The site on the ribonuclease VapC posed a mixed chemical problem: its helices and loops presented aromatic and aliphatic side chains among charged and polar ones. A binder had to cover greasy surface without stranding charges away from water.

Target sequence: MILVDTSAWIEWLIGSPTGEKLSEHLPEQGEWLVPTMVQLELAKWLTREVGEDKADQVIAFTQVCHVVPLDTEIALAAAESCREHKLATADAIIFATARAQGAMLLTCDAHFEGLPGVTLIEKIRA

Starting nanobody (VHH) sequence: QVQLVESGGGMVQPGGSLRLSCAASGFTFSPRAMSWVRRAPGKGPEWVSTIVGNGIFTSYAESVEGRFTISRDNAKNTLYLQMNSLKPEDTALYYCAKNKYGPLFNEYDYWGQGTQVTVSS

This is the structural model for those sequences.
């Protein structure tokens, strides 16, 4: 199971050089874990940047992946991650979701660097 | 040099089906988002559909959603468009296009010569 966080989703969807590099690490749909927090962040970003129609199509795709909602267990673990790892709320929820599911966290966000179970794909400057 | 060669167009009655193909060469095909774009007589280009490099995500213009299916075969460097339930409004020259950026943007750096699709009674 691989959790692709919002930063990696965006790099892949815009087709950046970083997105092309990380595409080799993307899972098949049956191994693709999607937190509802990532769905929230994607919906906001996509609606703003490319419009509601394309946002809806991306969100529909996430719904055939393995969707994991924010529940009490993940919320409480995220609260500890905020303190322990100095993560912002959304990042802490994403990290806690990966830990709860035993999934690897694939990200382009350097805030996750050095944390357990994280694979960081560093952004490529053109 | 990038080459995109479309085929499979023709004449068909309303409600009919066609399958378009696009042979790609001169670039690394498998990581690249690819699109179909059409141009009806007297009109500008209209985006039809896009597929990401690994084929896992596809998107469609509202006017063709549910009727058209984009696919690719990365082993053959070939892009496909299965067109079902064709309407006279689908009459156009259909182009295979290489996306300049990712699948969410309608910018293309290379185009084929197109294949004509005509839907008439």
């Amino acid at each position: 199971m691989i959790l692709v966080d919002t930063s990696a989703w965006i790099e892949w969807l815009i087709g950046s050089p970083t997105g092309e590099k990380l595409s080799e690490h993307l899972p098949e749909q049956g191994e693709w874990l999607v937190p509802t927090m990532v769905q929230l962040e994607l919906a906001k970003w996509l609606t703003r940047e490319v419009g509601e129609d394309k946002a809806d199509q991306v969100i529909a795709f996430t719904q055939v992946c393995h969707v994991v909602p924010l529940d009490t267990e993940i919320a409480l673990a995220a609260a500890e991650s905020c303190r322990e790892h100095k993560l912002a709320t959304a990042d802490a929820i994403i990290f806690a979701t990966a830990r709860a599911q035993g999934a690897m966290l694939l990200t382009c966000d350097a805030h996750f660097e050095g944390l357990p179970g994280v694979t960081l794909i560093e952004k490529i400057r053109a | 040099q990038v080459q995109l060669v479309e085929s499979g167009g023709g004449m068909v009655q309303p409600g009919g089906s066609l399958r378009l193909s696009c042979a790609a060469s001169g670039f690394t095909f498998s990581p690249r988002a690819m699109s179909w774009v059409r141009r009806a007589p007297g009109k500008g280009p209209e985006w039809v559909s896009t597929i990401v490099g690994n084929g896992i995500f596809t998107s469609y213009a509202e006017s063709v959603e549910g009727r058209f299916t984009i696919s690719r075969d990365n082993a053959k460097n070939t892009l496909y468009l299965q067109m079902n339930s064709l309407k006279p409004e689908d009459t156009a020259l259909y182009y295979c296009a290489k996306n300049k950026y990712g699948p969410l943007f309608n910018e293309y750096d290379y185009w084929g010569q197109g294949t004509q699709v005509t839907v008439s009674s």

All structures and binding outcomes here were computed, and none was tested by experiment. Residues are numbered sequentially along each chain, not by an antibody scheme, and every substitution was in the binder.

## Step 1: I56→G

In CDR2, I56 rested against the target's W12, W32 and F61. With glycine there, the nanobody was predicted to bind worse, and the starting sequence remained the working design. No reliable binding geometry emerged, but removing the side chain probably left these aromatic rings uncovered and may have loosened the loop.

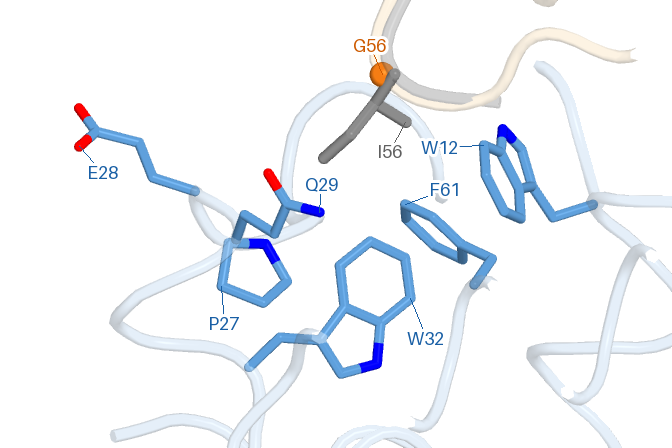
I56→G, with the old residue gray, the new one orange, and target residues including W12, W32 and F61 blue. The close-ups each come from a single predicted structure, whose polar contacts are dashed; the text counts only contacts that most of the models share.

## Step 2: P31→K

P31 in CDR1 had no consistent contact with the target. The lysine variant was predicted to bind better and became the working design. K31 formed a salt bridge with the target's E24, suggesting that a long, positive side chain reached a charge that proline could not use.

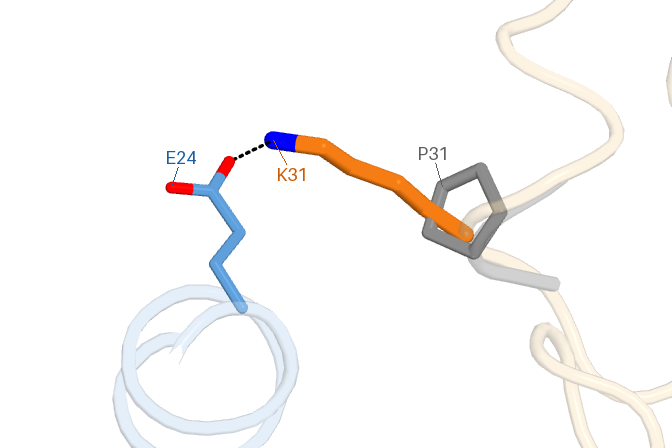
P31→K beside target E24.

## Step 3: S59→E + P103→Y

S59 in CDR2 grazed the target's K54 and Q57. P103 in CDR3 lay against target L13, its backbone hydrogen-bonded to K54. Predicted binding was worse, and the pair was dropped.

E59 gained a salt bridge with K54, and Y103 hydrogen-bonded to Q57 and the L13 backbone. However, Q57 lost its packing against binder F57 and its hydrogen bond to the backbone of framework Y60. Those losses may have outweighed the gains, though neither substitution was tested alone.

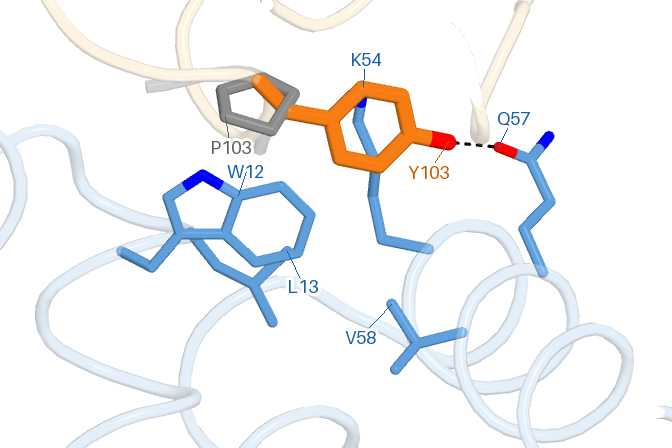
P103→Y among target W12, L13, K54, Q57 and V58.

## Step 4: V52→S + I56→L

Both CDR2 residues touched the target's W12, and I56 also met W32 and F61. Together the substitutions were predicted to improve binding, and both entered the working design.

S52 still touched W12, while L56 kept W32 and F61. Binder N54 and F57 now settled against W12, although P103 lost its hydrogen bond to target K54. Replacing β-branched residues may have let the loop fit the aromatic patch more closely, but the credit belonged to the pair.

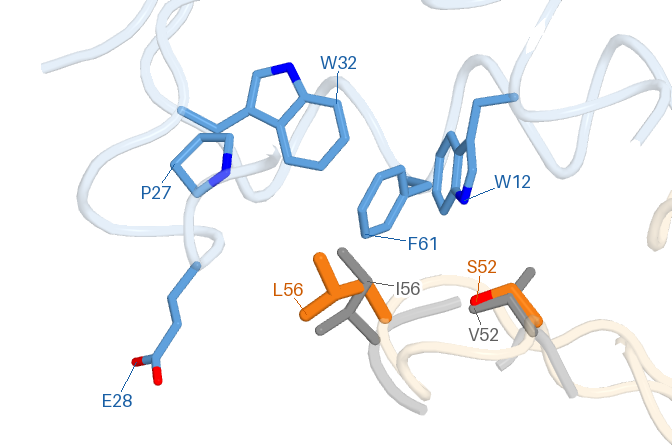
V52→S + I56→L near target W12, W32 and F61.

## Step 5: S59→T + Y101→W

S59 only brushed target K54 and Q57, as CDR3's Y101 did target I14. The variant was predicted to bind about as well as the working design, which was retained.

T59 leaned on Q57 and binder L56 reached target Q29, but the F57 contact with target W12 and the Y60 bond to Q57 disappeared. W101 remained peripheral despite its larger ring. Gains and losses plausibly cancelled.

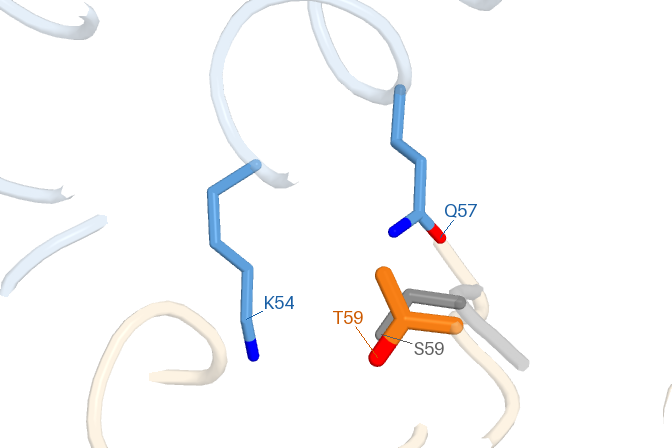
S59→T beside target K54 and Q57.

## Step 6: S52→N

S52 sat against the target's W12. Asparagine made predicted binding far worse, so serine stayed.

The nanobody shifted, with N52 and N54 hydrogen-bonding to target S23. Binder R32 lost its salt bridge to target E20, N54 left W12, and L56 left target W32. The larger amide probably fitted poorly beside W12, and the new hydrogen bonds apparently did not repay what the movement cost.

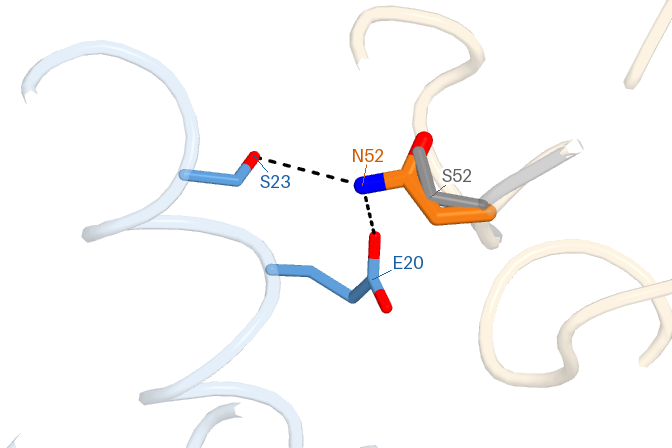
S52→N near target E20 and S23, with the earlier binder overlaid on the variant's pose.

## Step 7: R32→H

R32 in CDR1 formed a salt bridge with the target's E20. The histidine variant was predicted to bind worse and was set aside. H32 scarcely reached E20; being shorter and mostly uncharged at neutral pH, it was presumably a poor partner for a carboxylate.

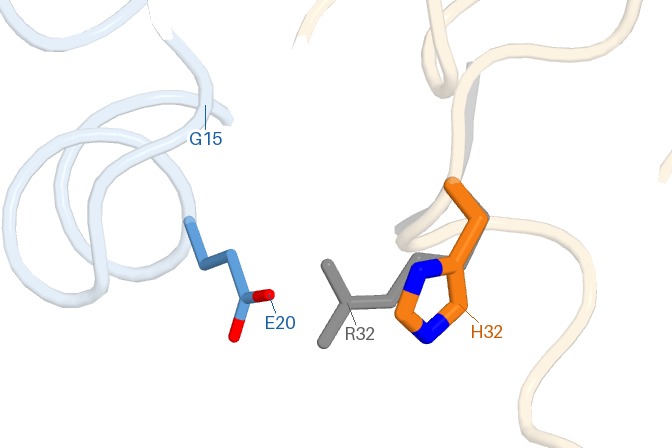
R32→H near target G15 and E20.

## Step 8: S52→N + L56→G

S52 contacted target W12, while L56 covered W32 and F61. This combination was predicted to bind far worse and was not kept. It could not be placed reliably on the target, so its contacts were unknown. The result agreed with steps 1 and 6, where each new residue had been unfavorable separately.

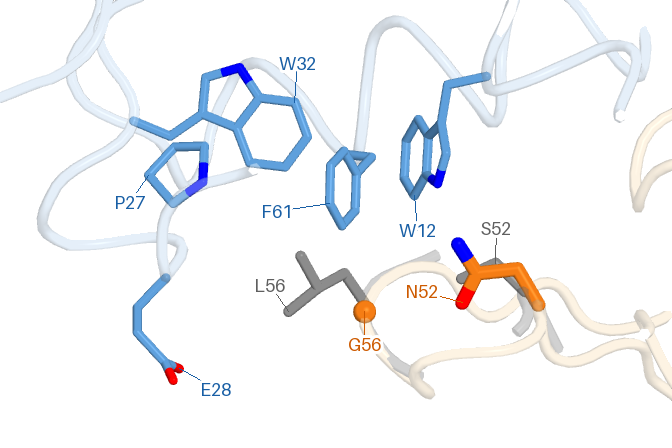
S52→N + L56→G with target W12, W32 and F61.

## Step 9: L104→Y + F105→L

In CDR3, L104 nestled against target L13, L46 and V50, and F105 against I14 and V50. Far worse binding was predicted, leaving the working design unchanged. With no dependable model of the complex, the cause was uncertain. Tyrosine may have been too bulky or polar for that aliphatic surface, but the substitution at 105 could also have contributed.

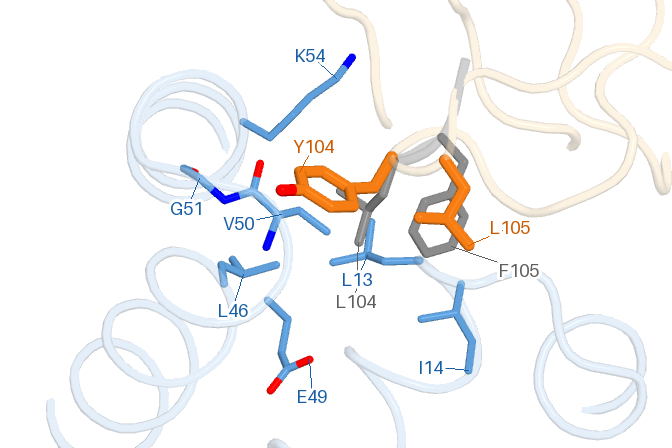
L104→Y + F105→L overlaid on the earlier design's pose, near target L13, I14, L46 and V50.

## Step 10: L56→A

L56 spanned the target's W32 and F61. Shortened to alanine, it gave a variant predicted to bind worse, and leucine was retained. A56 reached only F61, while binder N54 and F57 came away from target W12. A methyl group was probably too small to cover the aromatic patch.

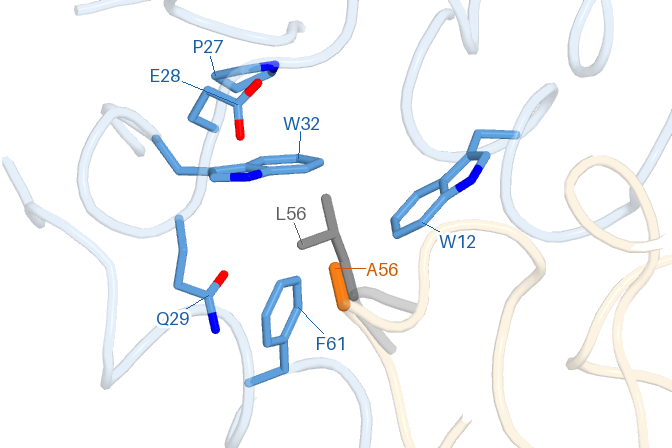
L56→A near target W12, Q29, W32 and F61.

## Step 11: F105→M

F105 lay against the target's I14 and V50. With methionine, the nanobody was predicted to bind better, and this became the working design.

M105 kept only I14. Binder L104 exchanged target L46 for K54, L56 gained target Q29, and binder N54 and F57 lost W12. These mixed changes did not clearly explain the gain, though a flexible hydrophobic side chain may have let CDR3 settle more comfortably.

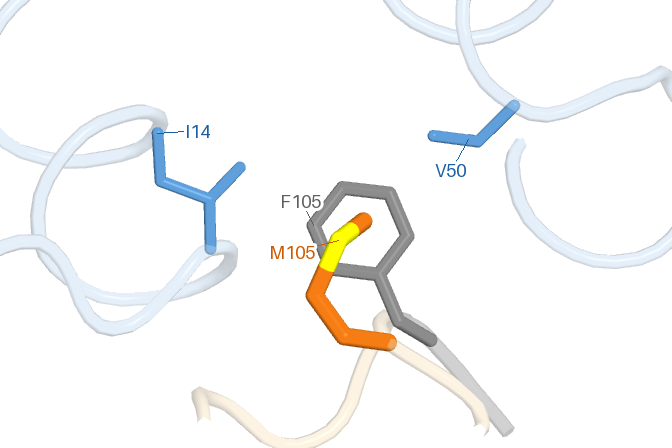
F105→M beside target I14 and V50.

## Step 12: L56→N

L56 now touched target Q29, W32 and F61. The asparagine variant was predicted to bind far worse and was discarded. N56 held only F61, and binder F57 lost target L13. Asparagine is close to leucine in size, so the likely problem was polarity: an amide gives up water with little return from aromatic neighbors.

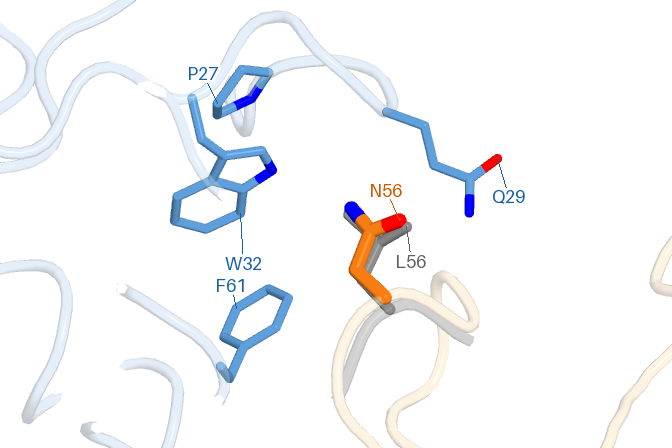
L56→N among target P27, Q29, W32 and F61.

## Step 13: S59→Q + P103→W

S59 skimmed target K54 and Q57, and P103 rested on L13. The prediction was for far worse binding, so neither substitution was carried forward.

Q59 pressed against K54 and Q57, while W103 met L13, Q57 and V58 and made a backbone hydrogen bond with L13. Binder Y60 again lost its bond to Q57, but step 5 had tolerated that loss, so it was not a sufficient explanation. As in step 3, a large ring at 103 alongside a longer residue at 59 may have crowded the target helix.

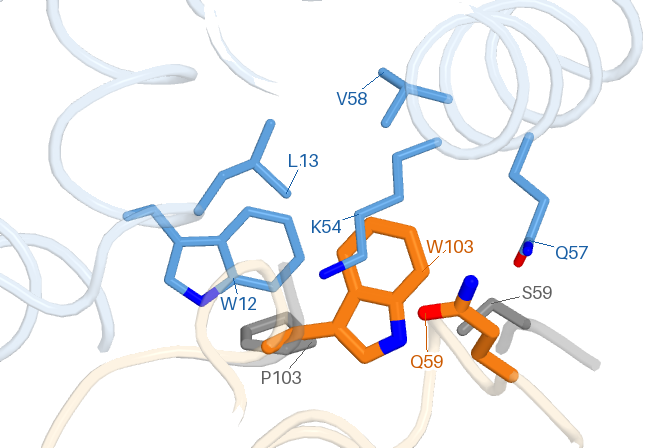
S59→Q + P103→W near target L13, K54, Q57 and V58.

## Step 14: Y101→I + L104→V

Y101 made glancing contact with target I14 and G15. L104 touched L13, K54 and V58 and shared a backbone hydrogen bond with L13. The pair was predicted to bind far worse, and the working design stood.

No trustworthy pose was obtained. Shorter, β-branched valine may have failed to fill leucine's place, although an effect of I101 could not be excluded.

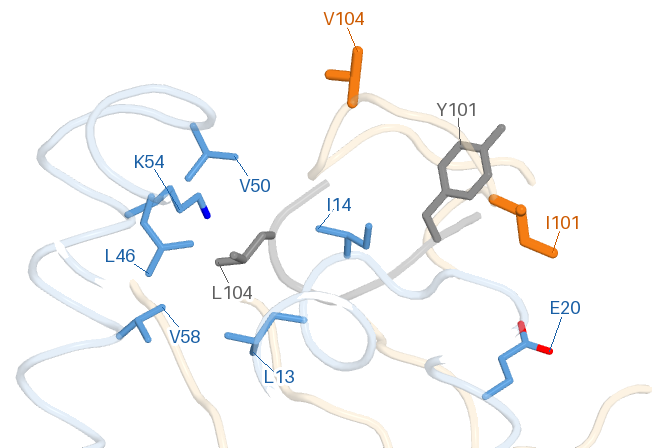
Y101→I + L104→V overlaid on the earlier design's pose, near target L13, I14, K54 and V58.

## Step 15: N54→Y + S59→L

Both CDR2 residues made only light contact, N54 with target W12 and L26, and S59 with target K54 and Q57. Predicted binding became far worse, and the pair was rejected.

L59 lay against K54 and Q57, but Y54 merely grazed target S23. Binder K31 lost its salt bridge, L56 left W32, and F57 left Q57, while binder E65 approached the target's similarly negative D53. The added bulk may have disturbed the fit across the interface.

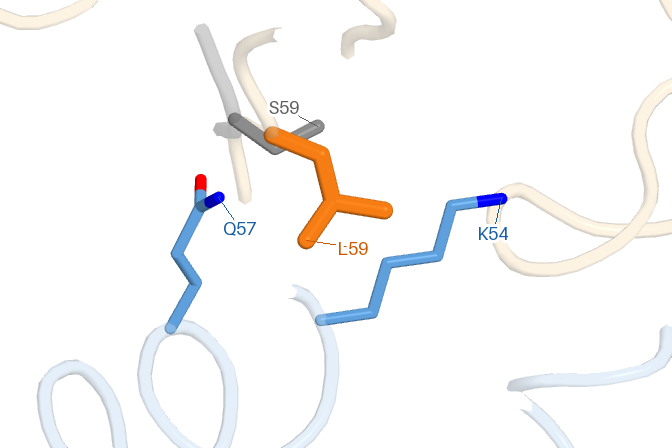
S59→L beside target K54 and Q57.

## What the predictions favored

The best design came from step 11 and carried P31→K + V52→S + I56→L + F105→M. It was predicted to bind far better than the start, with a confidently modeled interface.

Final sequence: QVQLVESGGGMVQPGGSLRLSCAASGFTFSKRAMSWVRRAPGKGPEWVSTISGNGLFTSYAESVEGRFTISRDNAKNTLYLQMNSLKPEDTALYYCAKNKYGPLMNEYDYWGQGTQVTVSS

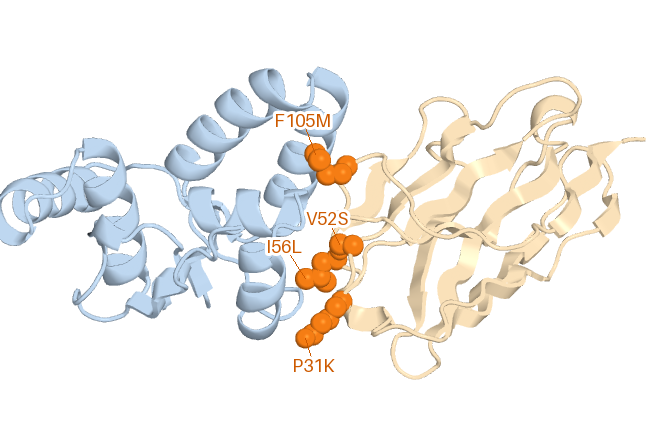
The final complex, with the target pale blue, the binder pale orange, and side chains that differ from the start as orange spheres.

In CDR1, the predictions favored long, positive side chains at 31 and 32, facing target E24 and E20. In CDR2, they favored a small serine at 52 against W12 together with leucine at 56 against W32 and F61. Binder F57 covered target L13, Q57, V58 and F61, and the framework Y60 backbone bonded to Q57. In CDR3, the backbones of G102 and L104 bonded to target I14 and L13, while P103, L104 and a flexible M105 supplied hydrophobic packing.

The predictions disfavored histidine at 32, asparagine at 52, and tiny or polar residues at 56. With less certainty, because these came only in pairs, they also argued against large rings at 54 or 103, longer side chains at 59, and replacing leucine at 104.